# Design review: an antibody Fv against a Pectobacterium antitoxin

The target is an MbcA/ParS/Xre antitoxin family protein from Pectobacterium.

Target sequence: MLSQVGNAAYAIEQAVALCEGDVSLAERWLSEPNRALEWKTPAEMLSSQSGIDEVLRLIKQLQHGVYR

Starting Fv, with heavy (HC) and light (LC) chains each numbered sequentially: VH: QITLKESGPTLVKPTQTLTLTCTVSGFSLTSYNIHWIRQPPGKALEWLGVIRSDGDKDYNAAFMSRLTITKDNSKNQVVLTMNNMDPVDTATYYCARLNRATQTFAYWGQGTLVTVSS VL: DIQMTQSPSSLSASVGDRVTITCKASQDIEIFLAWYQQKPGKAPKLLIYDAKNRLTGVPDRFSGSGYGTDFTFTISSLQPEDIATYFCQQYEYSEYTFGQGTKLEIK

Computed backbone of the complex, before any changes:
């Protein structure tokens, strides 16, 4: 495999995992503007591969306790 | 089920060192950060510090000279050590964990009251 | 660090009343404010995050609003089980700070 490409479904799965399985919280998190995404919503970022990569990076940062 | 529980002495004499243990269940210390927060009787909560999943630490500047947080991932234990205790350090001590999506304290231990007096 | 100032420090109201508590931050914290309920002898319970978002299971009589430095927490119709102390907390800055609390009692 020459590359690993995240997709929108994988990013949504990771958002649910970030929310520890709370689907309602994950839906809100995906739909709310996020400062780390320049106040875009995670959901709107999922329409491009670069946006998917940014959302996955944000999820990783939140899992590690990055502060703002 | 996510749980946190503080244990340790409830009475400490001035100048002694306090050691409290937070035992966690339902999640891994290799994946989540643990915070210590205290509440003097009738007063505001005070954030003391955090030990992160990778072992990195941050302390409240007001306490950093006498505060140490360590952990043992395999025992599910986080340890708070605070030197040179004083009666003003009398408080209920909590360990707490964030919800990582909201970055707010969604999970708390029951707390343990530590009284510092002669 | 960021000082969080609540008012009033205590409040007495009747069942069914609308209760309003305010929290002021010494610096701009945008939306990064939470509200907690604490009953005597218990750990705080998170009610509201990001100024206005209720956690799942929190009754809709609890609400929050605000942006920047001025925040409001409201109980639309006070119930007997709402007797508690309520705290705000900022998490824009890494040294988290909490309001002094508002002790709420029923007349």

All structures and binding effects here are model predictions, and experiments might show something different.

## 1. Phenylalanine in place of HC Tyr32

HC Tyr32, in CDR-H1, rests against target Glu20 and hydrogen-bonds to it. With phenylalanine here, the variant is a better predicted binder and becomes the parent, the design on which further edits are made.

The ring still meets Glu20, without the hydrogen bond. HC Arg52 gains contact with target His64 and Val66, and HC Arg100 bonds to the backbone of target Ala17. Removing the hydroxyl may let neighboring loops settle more favorably.

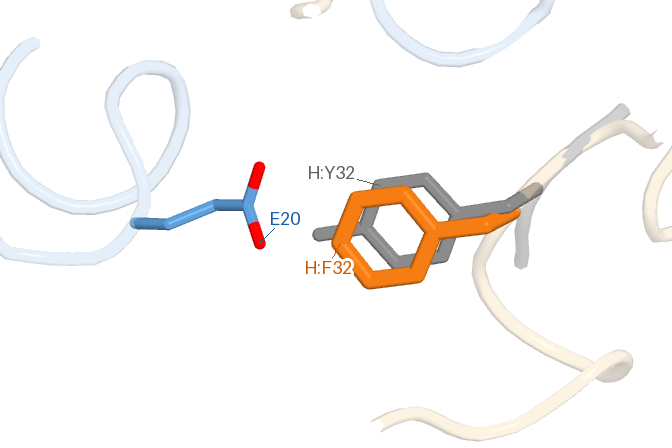
Phenylalanine (orange) in place of HC Tyr32 (gray), with target Glu20 (blue). Only one of the repeated predictions is pictured each time, with dashes for its possible hydrogen bonds; the text counts only contacts that most of the models share.

## 2. Threonine in place of LC Lys52

LC Lys52, in CDR-L2, forms a salt bridge with target Glu32. Threonine leaves predicted binding about the same, and the parent stays.

The shorter side chain makes no lasting target contact. The salt bridge apparently adds little, as is common when water competes for both charges.

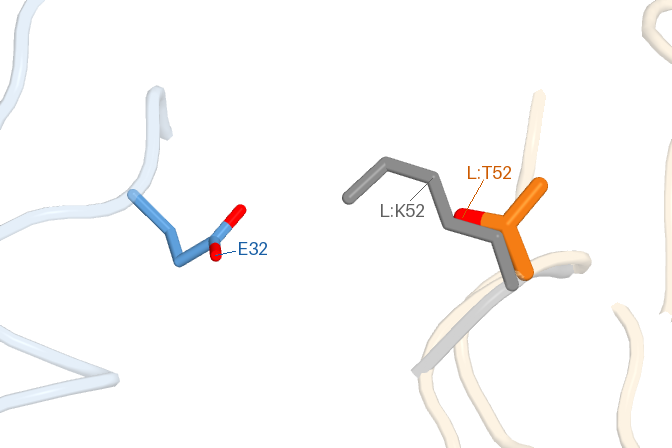
Threonine in place of LC Lys52, with target Glu32.

## 3. Glycine in place of HC Arg100

In CDR-H3, HC Arg100 bonds to the target's Ala17 backbone and lies against its Gln63. The glycine variant is predicted to bind worse and is dropped.

Glycine only grazes target Leu18 and Leu62. HC Asn33 and Ser53 find new bonds to the target backbone, while HC Phe32 loses its packing against target Glu20. The missing side chain and a more flexible loop could both contribute.

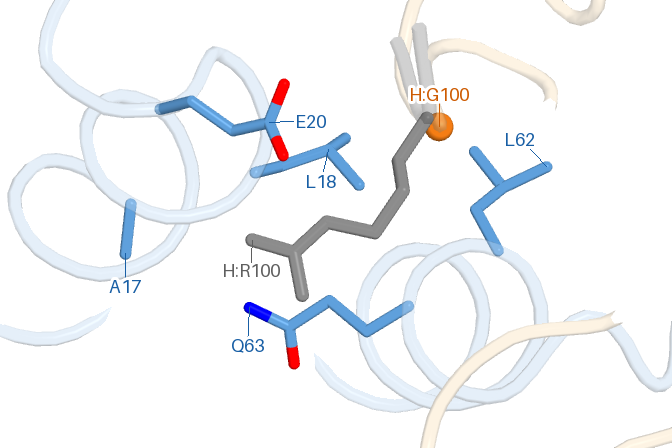
Glycine in place of HC Arg100, with target Ala17, Leu18, Leu62 and Gln63.

## 4. Glycine in place of LC Ser94

LC Ser94, in CDR-L3, only brushes target Arg68 in the parent. The calculation has no clear preference between serine and glycine, so serine remains.

Glycine has no persistent target contact, and there was probably little to lose.

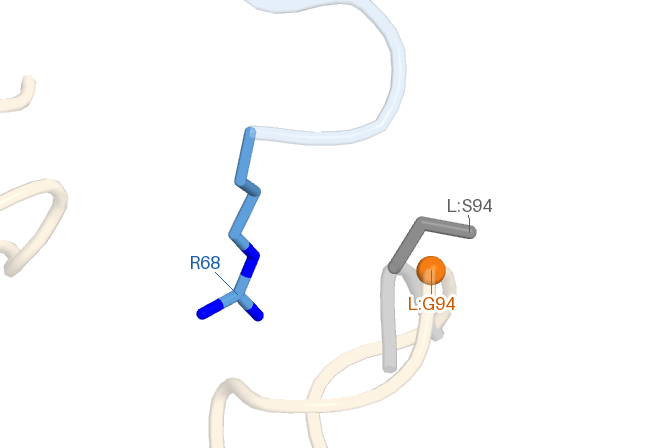
Glycine in place of LC Ser94, with target Arg68.

## 5. Methionine in place of HC Gln103

HC Gln103, in CDR-H3, sits against target Leu62 and hydrogen-bonds to its backbone. With methionine the modelled interface deteriorates, and the parent keeps glutamine.

Methionine preserves the packing but cannot donate the hydrogen bond, which suggests that the amide matters. Elsewhere, HC Arg100 gains a bond to the target's Leu18 backbone and HC Arg52 loses its packing with target His64.

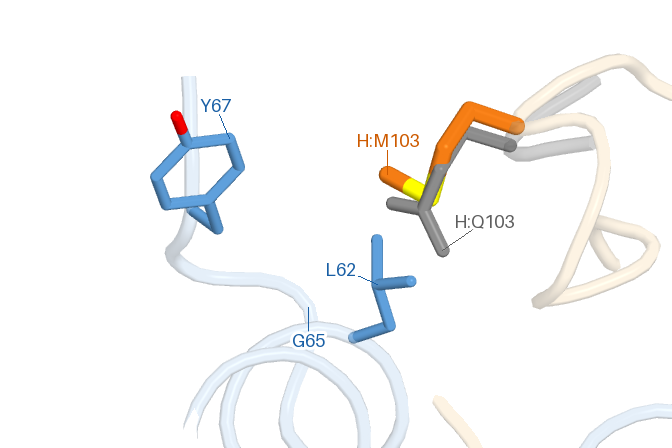
Methionine in place of HC Gln103, with target Leu62, Gly65 and Tyr67.

## 6. Histidine in place of LC Asn53

LC Asn53, in CDR-L2, makes glancing contact with target Arg28 and Glu32. The histidine variant is predicted to bind about as well as the parent and is not adopted.

Its ring fits more closely against both residues, but extra contact with these flexible, charged side chains seems to earn little.

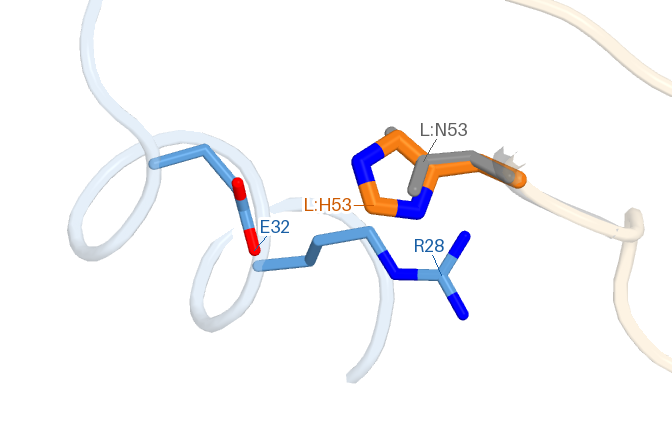
Histidine in place of LC Asn53, with target Arg28 and Glu32.

## 7. Histidine in place of LC Phe32

LC Phe32, in CDR-L1, lies against target Arg35. Predicted binding is weaker with histidine, so phenylalanine stays.

Histidine hardly reaches Arg35. A phenyl ring offers arginine a broad surface and possible cation–π attraction, which the smaller, more polar ring probably cannot match.

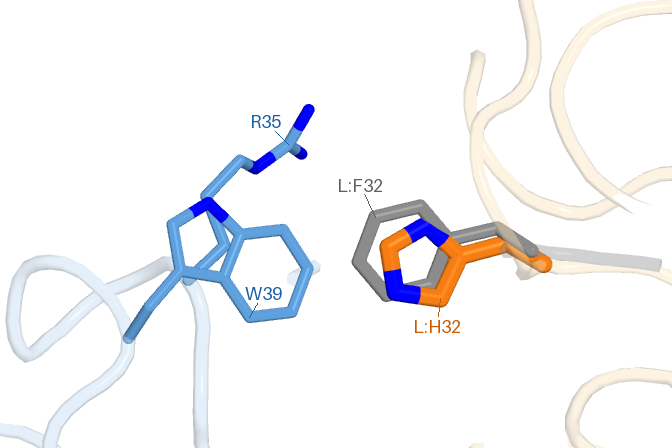
Histidine in place of LC Phe32, with target Arg35 and Trp39.

## 8. Leucine in place of HC Arg97

HC Arg97, at the base of CDR-H3, forms a salt bridge with target Glu20. The leucine variant is a far poorer predicted binder and is discarded.

Leucine holds no stable contact with the target. HC Arg52 also loses its packing with target His64 and Val66, and HC Gln103 its bond to target Leu62. The charge pair likely anchors the heavy chain and helps position other contacts.

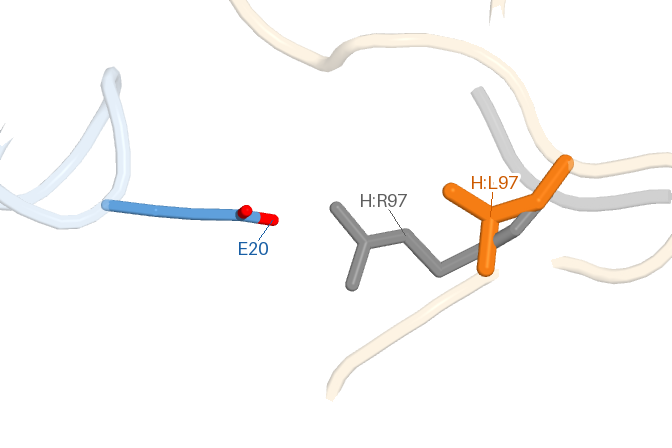
Leucine in place of HC Arg97, with target Glu20.

## 9. Valine in place of HC Arg100

This edit puts a short, branched side chain where HC Arg100 meets target Gln63 and the Ala17 backbone. Valine is disfavored by the calculation, and the parent stands.

It nestles against target Leu18 and Leu62, and LC Tyr49 gains contact with target Leu25. However, the Ala17 bond is gone, as are contacts from HC Asn33 and Arg52 to target His64. Hydrophobic packing seems an inadequate substitute for arginine's reach and hydrogen bonding.

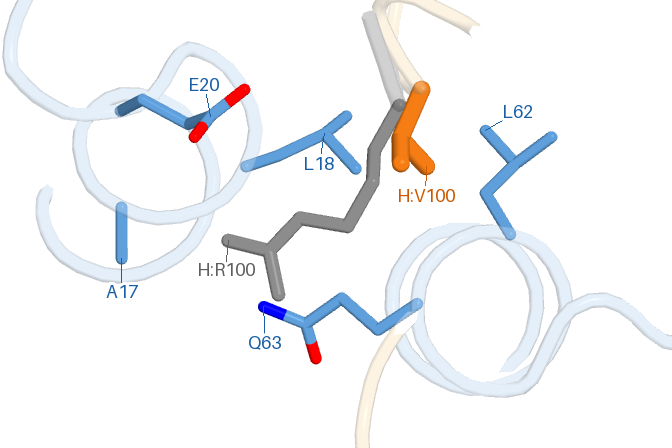
Valine in place of HC Arg100, with target Ala17, Leu18, Leu62 and Gln63.

## 10. Glutamine in place of HC Arg100

Here a neutral amide replaces the arginine that touches target Ala17 and Gln63. The modelled interface improves, and this variant becomes the parent.

Glutamine stays against Gln63 and hydrogen-bonds to that residue's backbone, while HC Ala101 gains contact with target Cys19. The likely advantage is keeping a backbone bond without placing a charge near the target's leucines.

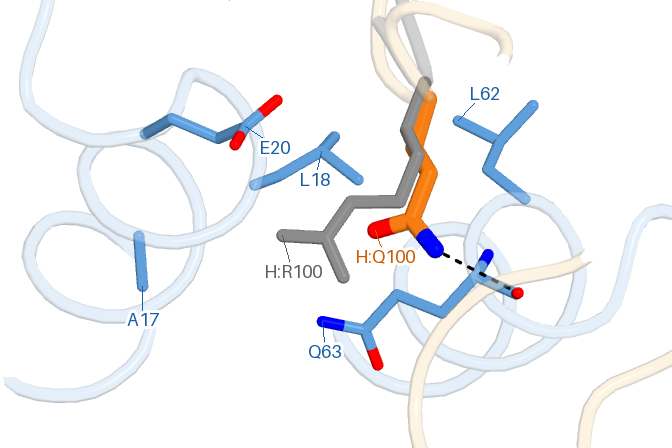
Glutamine in place of HC Arg100, with target Ala17, Leu18, Leu62 and Gln63.

## 11. Isoleucine in place of HC Gln100

HC Gln100 engages target Gln63 through packing and a backbone hydrogen bond. Predicted binding is much weaker with isoleucine, so glutamine is retained.

Isoleucine touches target Leu18 and Gln63, but its side chain cannot form the bond. HC Asn33 and Gln103 lose their bonds to the target's His64 and Leu62 backbone and, along with LC Tyr96, pick up target Arg68. As with valine, a branched, nonpolar residue appears to disturb the surrounding polar contacts.

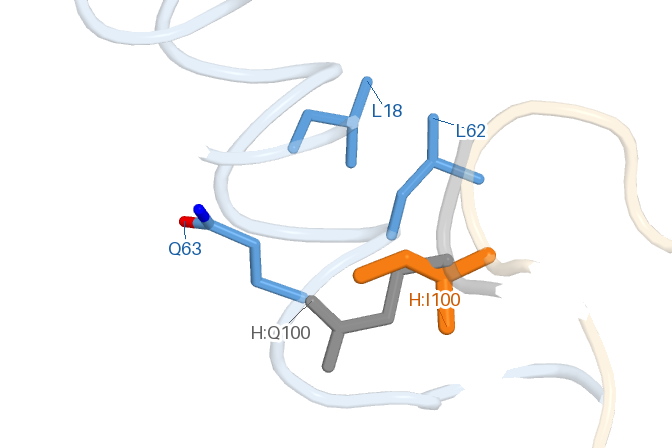
Isoleucine in place of HC Gln100, with target Leu18, Leu62 and Gln63.

## 12. Phenylalanine in place of LC Leu55

LC Leu55, in CDR-L2, has no sustained contact with the target. Phenylalanine is favored by the calculation and is carried forward in the new parent.

It makes no sustained contact either, and HC Ala101 loses touch with target Cys19, so the contacts do not explain the gain. An effect on packing within the Fv is possible.

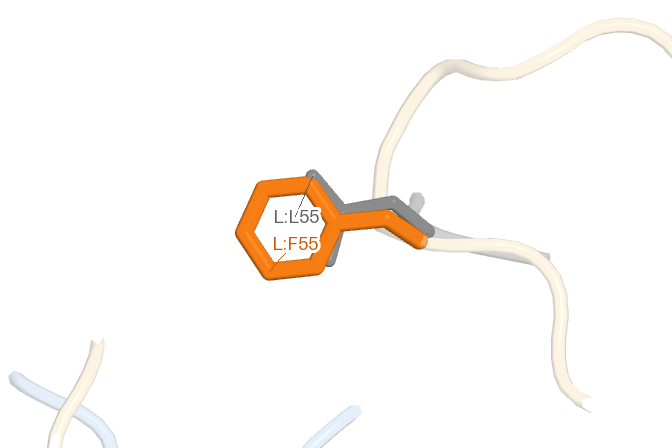
Phenylalanine in place of LC Leu55, with no target residue near enough to show.

## 13. Glycine in place of HC Arg52

HC Arg52, in CDR-H2, leans on target His64 and bonds to its backbone. Predicted binding is essentially unchanged with glycine, and the parent is kept.

Those contacts disappear, along with the packing of HC Asp54 against His64. The arginine appears dispensable despite looking well engaged.

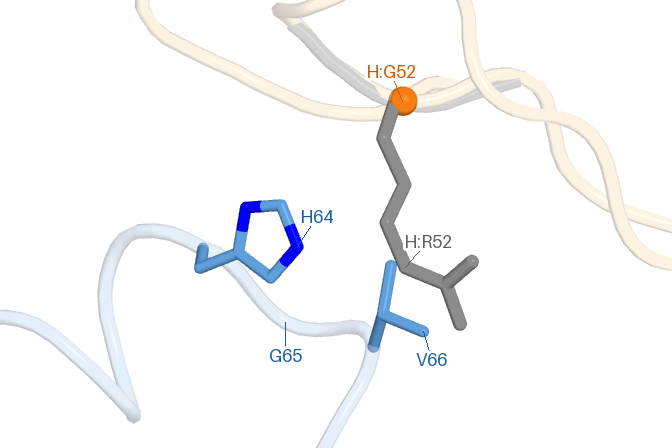
Glycine in place of HC Arg52, with target His64, Gly65 and Val66.

## 14. Threonine in place of HC Arg52

A small polar residue now replaces the same arginine beside target His64. The variant is a comparable predicted binder and does not displace the parent.

Threonine does not engage the target. HC Asn33 and Asp54 lose their bonds to His64, while LC Phe32 gains contact with target Trp39. Together with the glycine variant, this suggests that the His64 contacts contribute little or are readily offset.

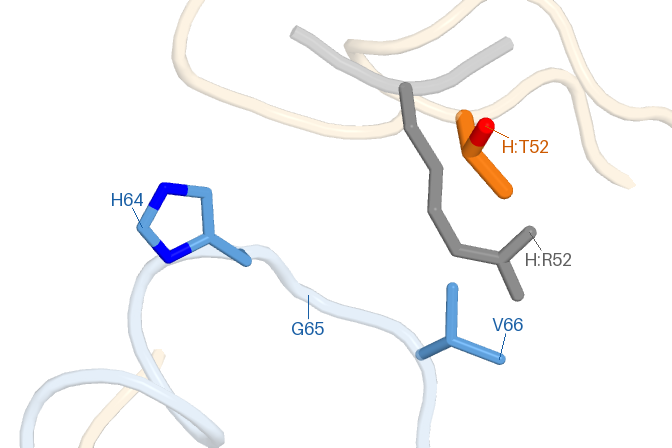
Threonine in place of HC Arg52, with target His64, Gly65 and Val66.

## 15. Threonine in place of HC Ser31

HC Ser31, in CDR-H1, makes only marginal contact with target Gln63. With threonine the modelled interface neither improves nor deteriorates appreciably, and serine stays.

The contact remains marginal, so the added methyl group probably finds nothing useful to fill.

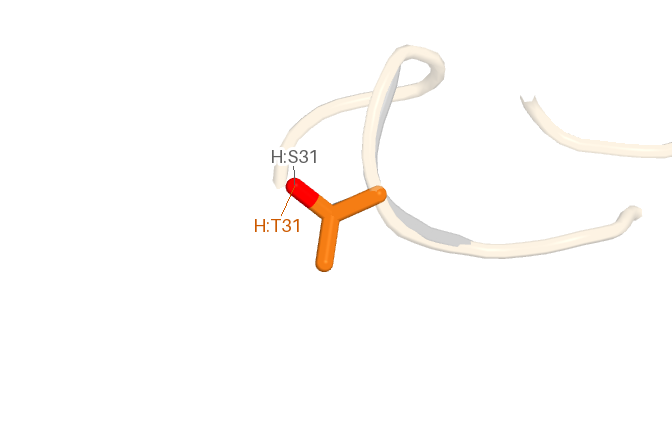
Threonine in place of HC Ser31, with no target residue near enough to show.

## The best design and what the predictions favor

The best design is variant 12, which combines HC Phe32, HC Gln100 and LC Phe55. It is predicted to bind far better than the starting Fv, and its interface is modelled with confidence.

Final Fv: VH: QITLKESGPTLVKPTQTLTLTCTVSGFSLTSFNIHWIRQPPGKALEWLGVIRSDGDKDYNAAFMSRLTITKDNSKNQVVLTMNNMDPVDTATYYCARLNQATQTFAYWGQGTLVTVSS VL: DIQMTQSPSSLSASVGDRVTITCKASQDIEIFLAWYQQKPGKAPKLLIYDAKNRFTGVPDRFSGSGYGTDFTFTISSLQPEDIATYFCQQYEYSEYTFGQGTKLEIK

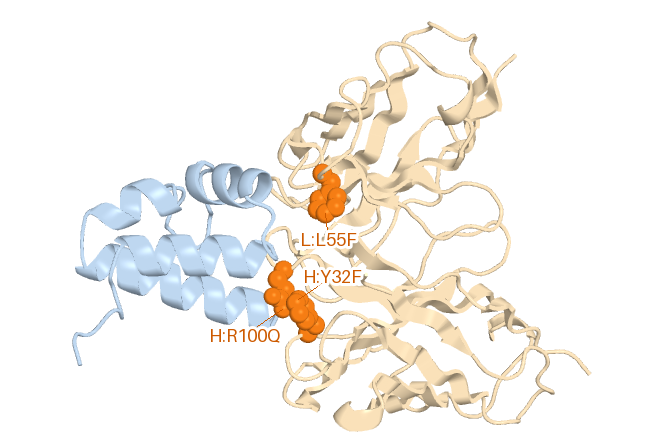
The final complex, with the target pale blue, the binder pale orange and the side chains that differ from the start as orange spheres.

The predictions favor a positive charge at HC 97 opposite target Glu20, with phenylalanine preferred to tyrosine alongside it at HC 32. At HC 100 and 103 they favor polar side chains that can hydrogen-bond to the target backbone at Gln63 and Leu62, and glutamine is the best tried at both. In the light chain they favor phenylalanine at LC 32, against target Arg35, and at LC 55, for reasons that remain unclear.

The edits tried at HC 31 and 52 and at LC 52, 53 and 94 make little predicted difference. Other modelled contacts are untested, including the salt bridges from LC Glu30 and Glu92 to target Arg35 and the packing of HC Ala101 and Thr102 against target Leu18 and Leu25.

The predictions argue against trading key polar contacts for hydrophobic bulk, whether leucine at HC 97, valine or isoleucine at HC 100, or methionine at HC 103. They also disfavor glycine at HC 100 and histidine at LC 32.